The target is the transcription antitermination protein NusB from Deinococcus: MTRRREKASAPSNSRRAAREFAFRVLFESERGQVPLQEALNRARLNMAHGDDTYPELGDEAVDFARDLLGAQTARRAEVDSLLTRTIRGWTFEQMAQTDLNVLRLATAEMLRGEDPHPPIIESFVRVARKFGGEDSGRFVNGVLSGVSRTIEEQGALPLPGPDGSGDDA

The starting design is a 63-residue minibinder: MKELTEKEAEERLREIMKEALEKGITDPDELFSIFSKFIDTQPDSDIRSPLYRLMLFFIAELN

The site on NusB is mostly helical. Phe27 and Phe131 offer an aromatic surface, with charged Arg24, Glu28, Arg31 and Lys130 around it and loops contributing Gln33, Val34 and Asp52 to Tyr54. The binder meets it with its second and third helices and its C-terminus. All structures and effects on binding described here are computed, and none has been measured at the bench. Each round makes one swap in the template, the best design so far.

## Round 1: S45E

S45E, in the binder's third helix, is predicted to be harmful. Serine rests against target Gln33, whereas glutamate lies against Val34. A charge beside that nonpolar side chain may be a poor trade, though the contacts give no firm explanation.

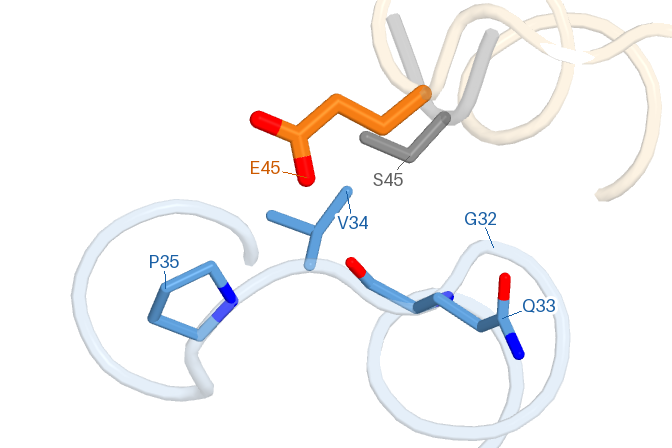
S45E, with the old side chain gray, the new one orange, and target Gly32, Gln33, Val34 and Pro35 blue. Each close-up shows one of several predicted models, with close polar atoms joined by dashes; some don't hold up in repeat predictions, and the text doesn't count them.

## Round 2: S49F

One turn along, S49F is also predicted to be harmful. Serine hydrogen-bonds to target Glu28; phenylalanine reaches further, to target Ala39 and Arg42, but cannot make that bond. Binder Arg53 also loses its salt bridge to Glu28, while gaining a hydrogen bond to target Asn46. The new contacts apparently do not repay stripping the carboxylate of its partners.

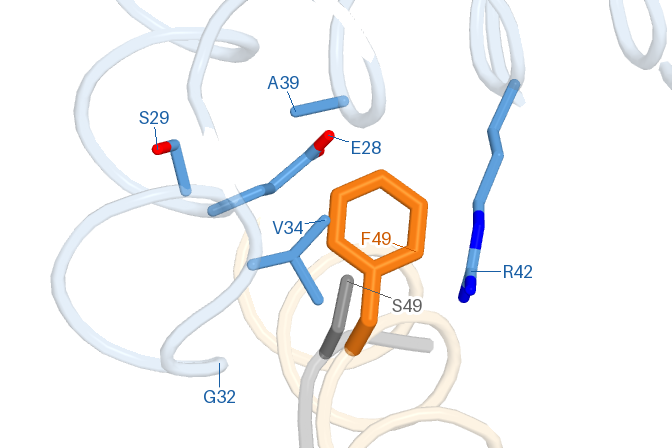
S49F among target Glu28, Val34, Ala39 and Arg42.

## Round 3: L56F

The prediction for L56F is strongly harmful. Leucine, on the third helix, fits among target Arg24, Phe27 and Phe131. With phenylalanine the binder cannot be placed reliably, which suggests that this hydrophobic spot is particular about shape.

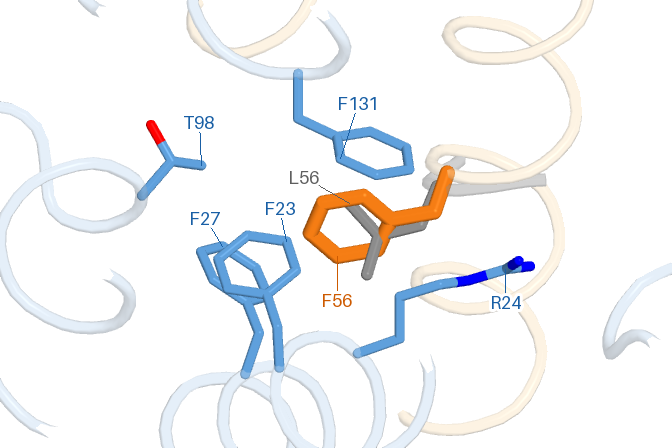
L56F with target Phe23, Arg24, Phe27 and Phe131.

## Round 4: Y52E

Y52E is predicted to be very harmful. This third-helix tyrosine lies against target Phe27 and Arg31 and hydrogen-bonds to the arginine. Glutamate could in principle pair with Arg31, yet no convincing complex emerges, so the ring's broad surface probably matters.

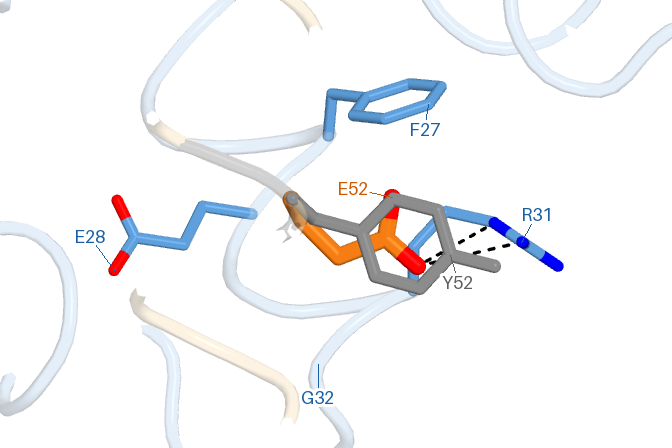
Y52E beside target Phe27, Glu28, Arg31 and Gly32.

## Round 5: N63Q

At the binder's C-terminus, N63Q is predicted to be helpful, and it enters the template. Asparagine touches target Lys130 and hydrogen-bonds to its backbone. Glutamine, one methylene longer, keeps the packing without the bond, so the contacts do not explain the gain.

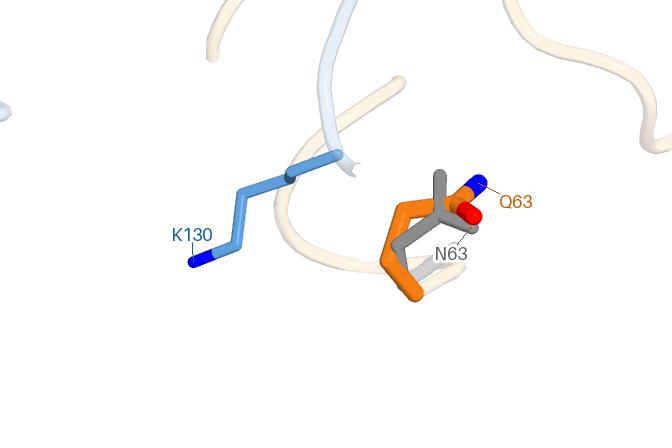
N63Q next to target Lys130.

## Round 6: D29A

D29A, in the second helix, is predicted to be harmless but brings no gain, and the template keeps aspartate. Either residue only grazes target Gly132, consistent with a peripheral position whose charge contributes little.

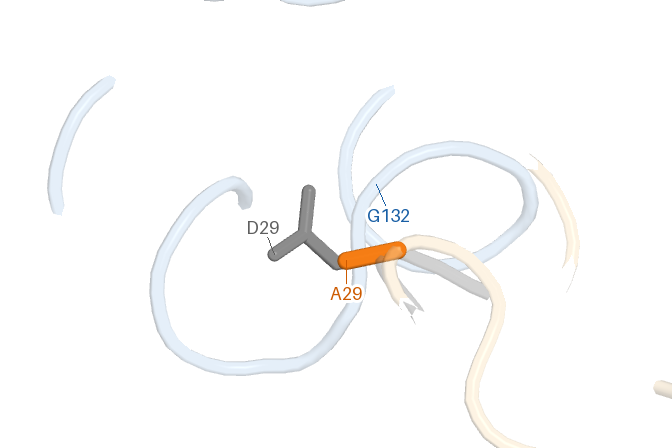
D29A near target Gly132.

## Round 7: R53M

R53M comes out as very harmful in the prediction. From the third helix, arginine forms a salt bridge with target Glu28 and contacts Asn46, Thr53 and Tyr54. Methionine is long but uncharged, and the variant finds no dependable binding position, plausibly for want of that ion pair.

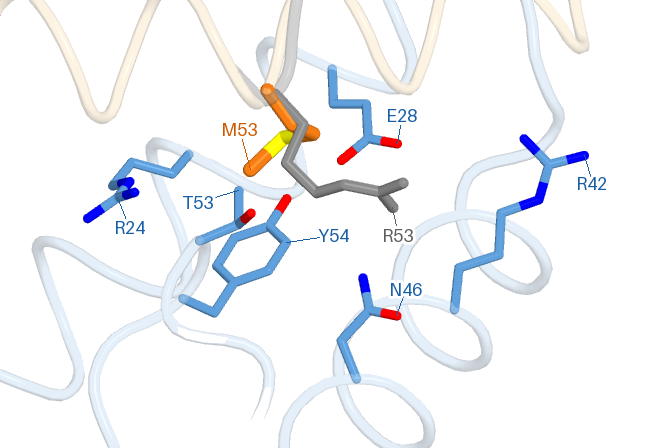
R53M laid onto the earlier design's pose, with target Glu28, Asn46, Thr53 and Tyr54.

## Round 8: I59M

Late in the third helix, I59M is predicted to be harmful. Isoleucine presses on target Phe131, while methionine only brushes it and Lys130. Among other shifts, binder Pro28 loses contact with target Phe131 and Gly133. The stiffer, branched side chain may seat this end of the interface better.

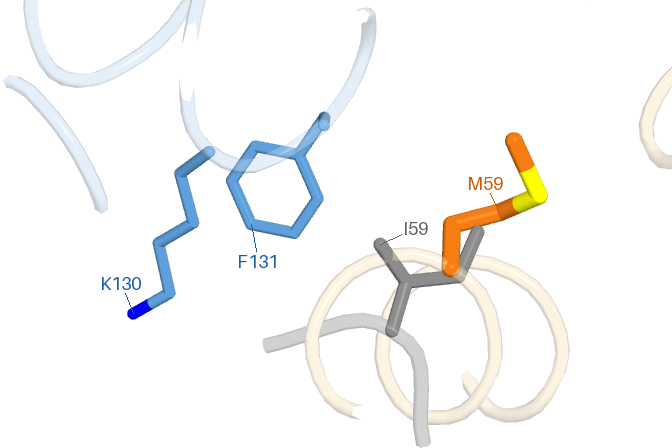
I59M beside target Lys130 and Phe131.

## Round 9: L56F

L56F, now on the template carrying Gln63, is again predicted to be very harmful. This time the ring has a defined place, keeping leucine's partners and adding target Phe23, but binder Met55 comes off target Phe27. The extra bulk seems to displace a neighbour.

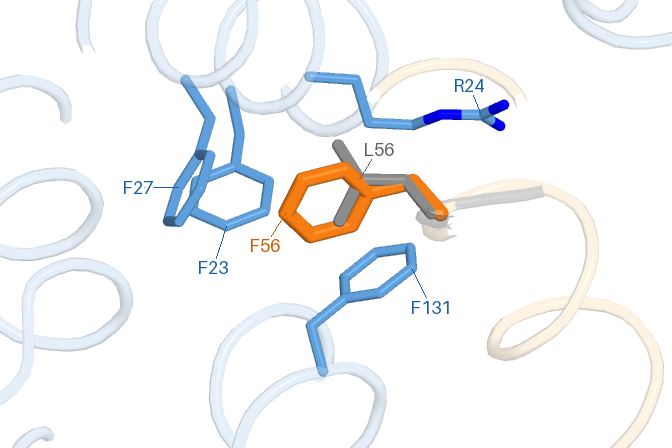
L56F among target Phe23, Arg24, Phe27 and Phe131.

## Round 10: Q63Y

Q63Y is predicted to be strongly harmful. The binder's terminal glutamine lies against target Lys130, which tyrosine hardly meets. A flexible amide may settle there more easily than a rigid ring, although so small a contact change leaves the size of the loss unexplained.

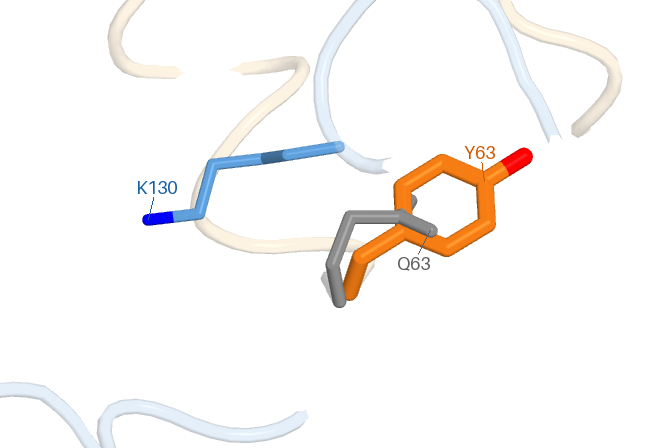
Q63Y with target Lys130.

## Round 11: S45L

The computed effect of S45L is very harmful. In this template the serine only skims target Gly32, Gln33 and Val34, yet with leucine the binder's placement becomes uncertain. Since glutamate also fares poorly, this edge may favor a small polar residue.

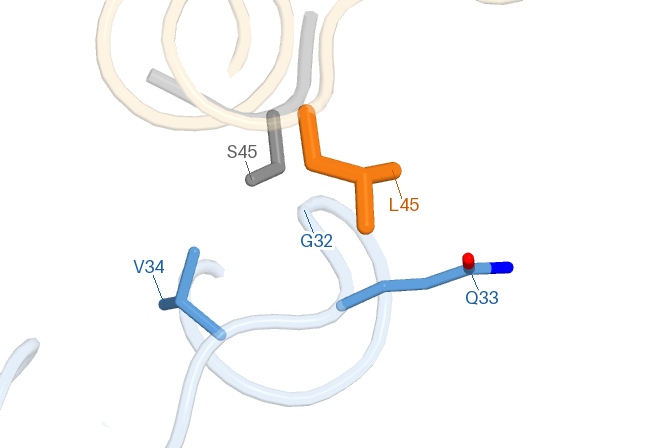
S45L near target Gly32, Gln33 and Val34.

## Round 12: P28S

P28S, in the second helix, is predicted to be harmful. Proline covers target Phe131, Gly132 and Gly133. Serine gains a hydrogen bond to the backbone of target Lys130 but gives up both glycines, and binder Ser49 loses a hydrogen bond to target Arg42. Proline's compact ring likely fits the exposed glycine backbone better.

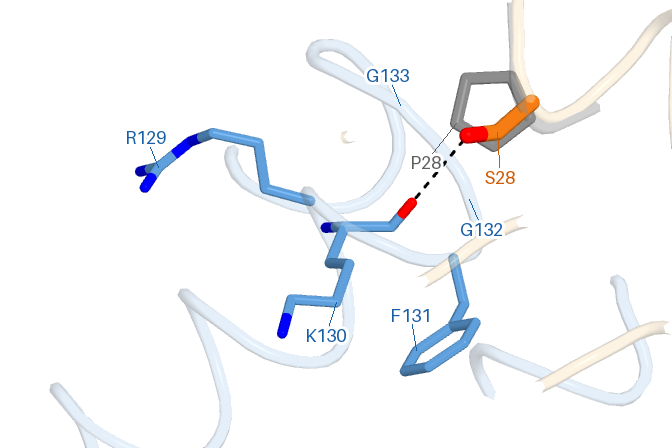
P28S against the target stretch from Arg129 to Gly133.

## Round 13: F32M

F32M is predicted to be helpful and joins N63Q in the template. From the second helix, phenylalanine contacts target Phe27 and Arg31; methionine keeps Phe27 and exchanges Arg31 for Phe131. Its flexible thioether chain suits aromatic neighbours, and spanning both target rings is a plausible source of the gain.

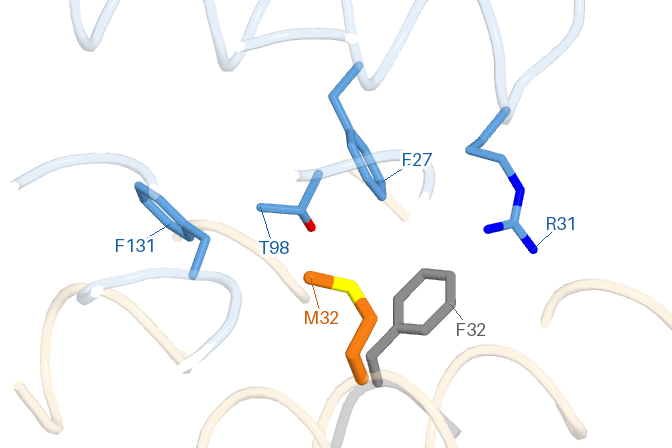
F32M with target Phe27, Arg31, Thr98 and Phe131.

## Round 14: P28N

For P28N the prediction is very harmful. Asparagine hydrogen-bonds to the backbone of target Phe131 but loses proline's contacts with Lys130 and Gly133. Gains elsewhere, including a hydrogen bond from binder Ser36 to target Arg31, do not rescue it. As with serine, a backbone bond seems a poor substitute for proline's fit and rigidity.

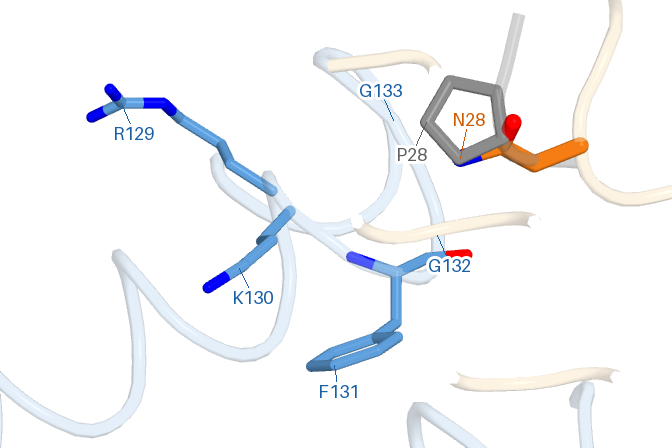
P28N beside target Arg129 through Gly133.

## Round 15: S45A

S45A is predicted to be harmful. Both residues make only glancing contact with target Gly32, Gln33 and Val34, so the interface offers no explanation. Bulk cannot account for all the losses at this position; perhaps serine supports the binder's local conformation.

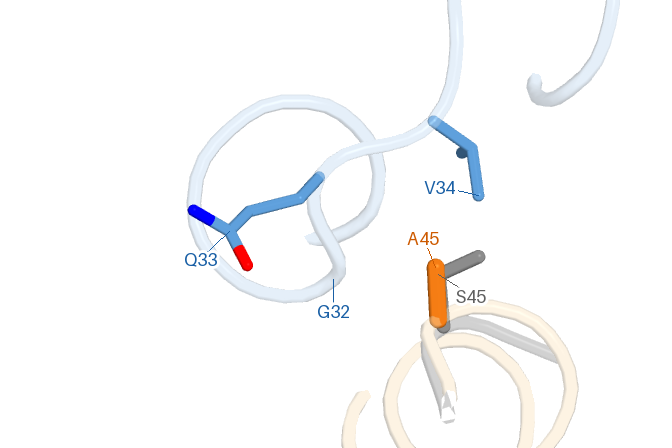
S45A alongside target Gly32, Gln33 and Val34.

## Round 16: L56F

With Met32 in the template, L56F is still predicted to be very harmful. The ring again adds target Phe23, and binder Met55 again loses target Phe27. The same result on different templates argues that phenylalanine itself is a poor fit here.

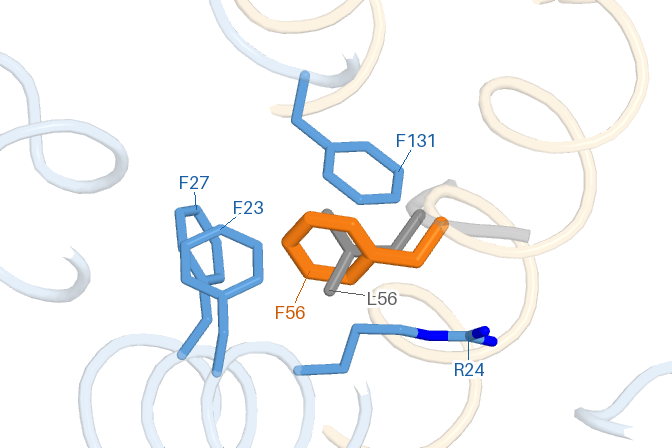
L56F surrounded by target Phe23, Arg24, Phe27 and Phe131.

## Round 17: F57G

F57G is predicted to be harmless, leaving things about level, and is not carried forward. The third-helix phenylalanine leans on target Asp52 and Thr53, whereas glycine scarcely reaches target Arg24 and Thr53. A ring against this polar loop appears to add little.

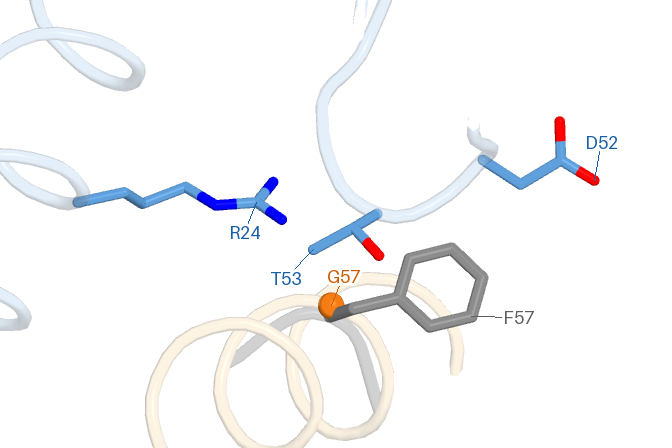
F57G near target Arg24, Asp52 and Thr53.

## Round 18: R53S

R53S is predicted to be harmful. Serine touches and hydrogen-bonds to target Tyr54 but loses the Thr53 contact and the Glu28 salt bridge. The new bond may be why the penalty is milder than with methionine, while both swaps point to the value of the positive charge.

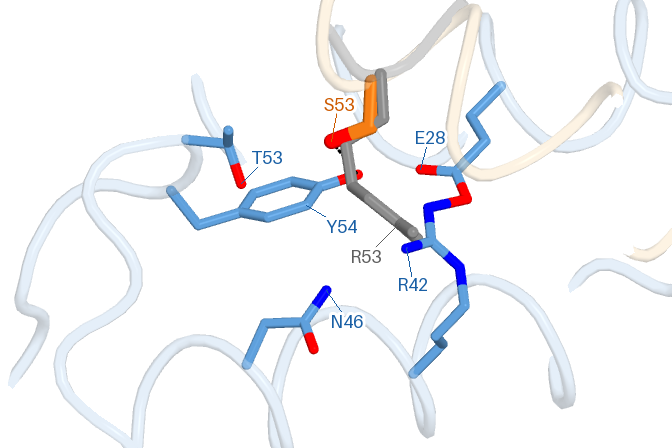
R53S with target Glu28, Thr53 and Tyr54.

## Round 19: A60I

Near the end of the third helix, A60I is predicted to be strongly harmful. Isoleucine touches target Phe131 as alanine does, but binder Met32 loses that ring and binder Gln63 loses target Lys130. The larger side chain probably wedges the surfaces apart.

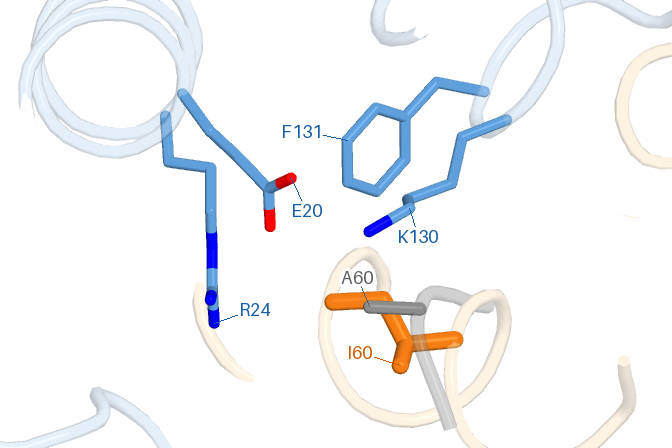
A60I among target Glu20, Arg24, Lys130 and Phe131.

## What NusB wants from a binder

The best design carries F32M/N63Q and is predicted to be far better than the start, with a confidently modelled interface: MKELTEKEAEERLREIMKEALEKGITDPDELMSIFSKFIDTQPDSDIRSPLYRLMLFFIAELQ

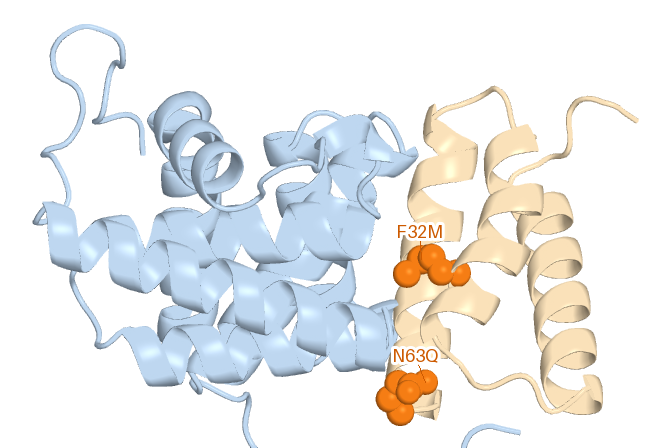
The final complex, with the target pale blue, the binder pale orange, and the F32M/N63Q side chains as orange spheres.

The predictions favor a closely fitted nonpolar cover for target Phe27 and Phe131. On the binder, that means flexible Met32 spanning both rings, Leu56 touching both with Met55 alongside, and branched Ile59 and small Ala60 at Phe131. Rigid Pro28 suits the target's neighbouring glycines, and Gln63 is the preferred partner for target Lys130 among those tried.

Around that core, they favor keeping the target's charges partnered. Target Glu28 takes a salt bridge from binder Arg53 and a hydrogen bond from small, polar Ser49, while target Arg31 takes both packing and a hydrogen bond from aromatic Tyr52. Binder Asp40 and Asp46 also pair with target Arg31 and Arg42, respectively, though no swap tests them. Binder position 45 does best as serine, whereas 29 and 57 tolerate the trimming tried.

The changes to avoid, by these predictions, are extra bulk at binder positions 49, 56 and 60, a ring at 63, loss of the ring at 52 or the charge at 53, and trading the fit of Pro28 for a hydrogen bond.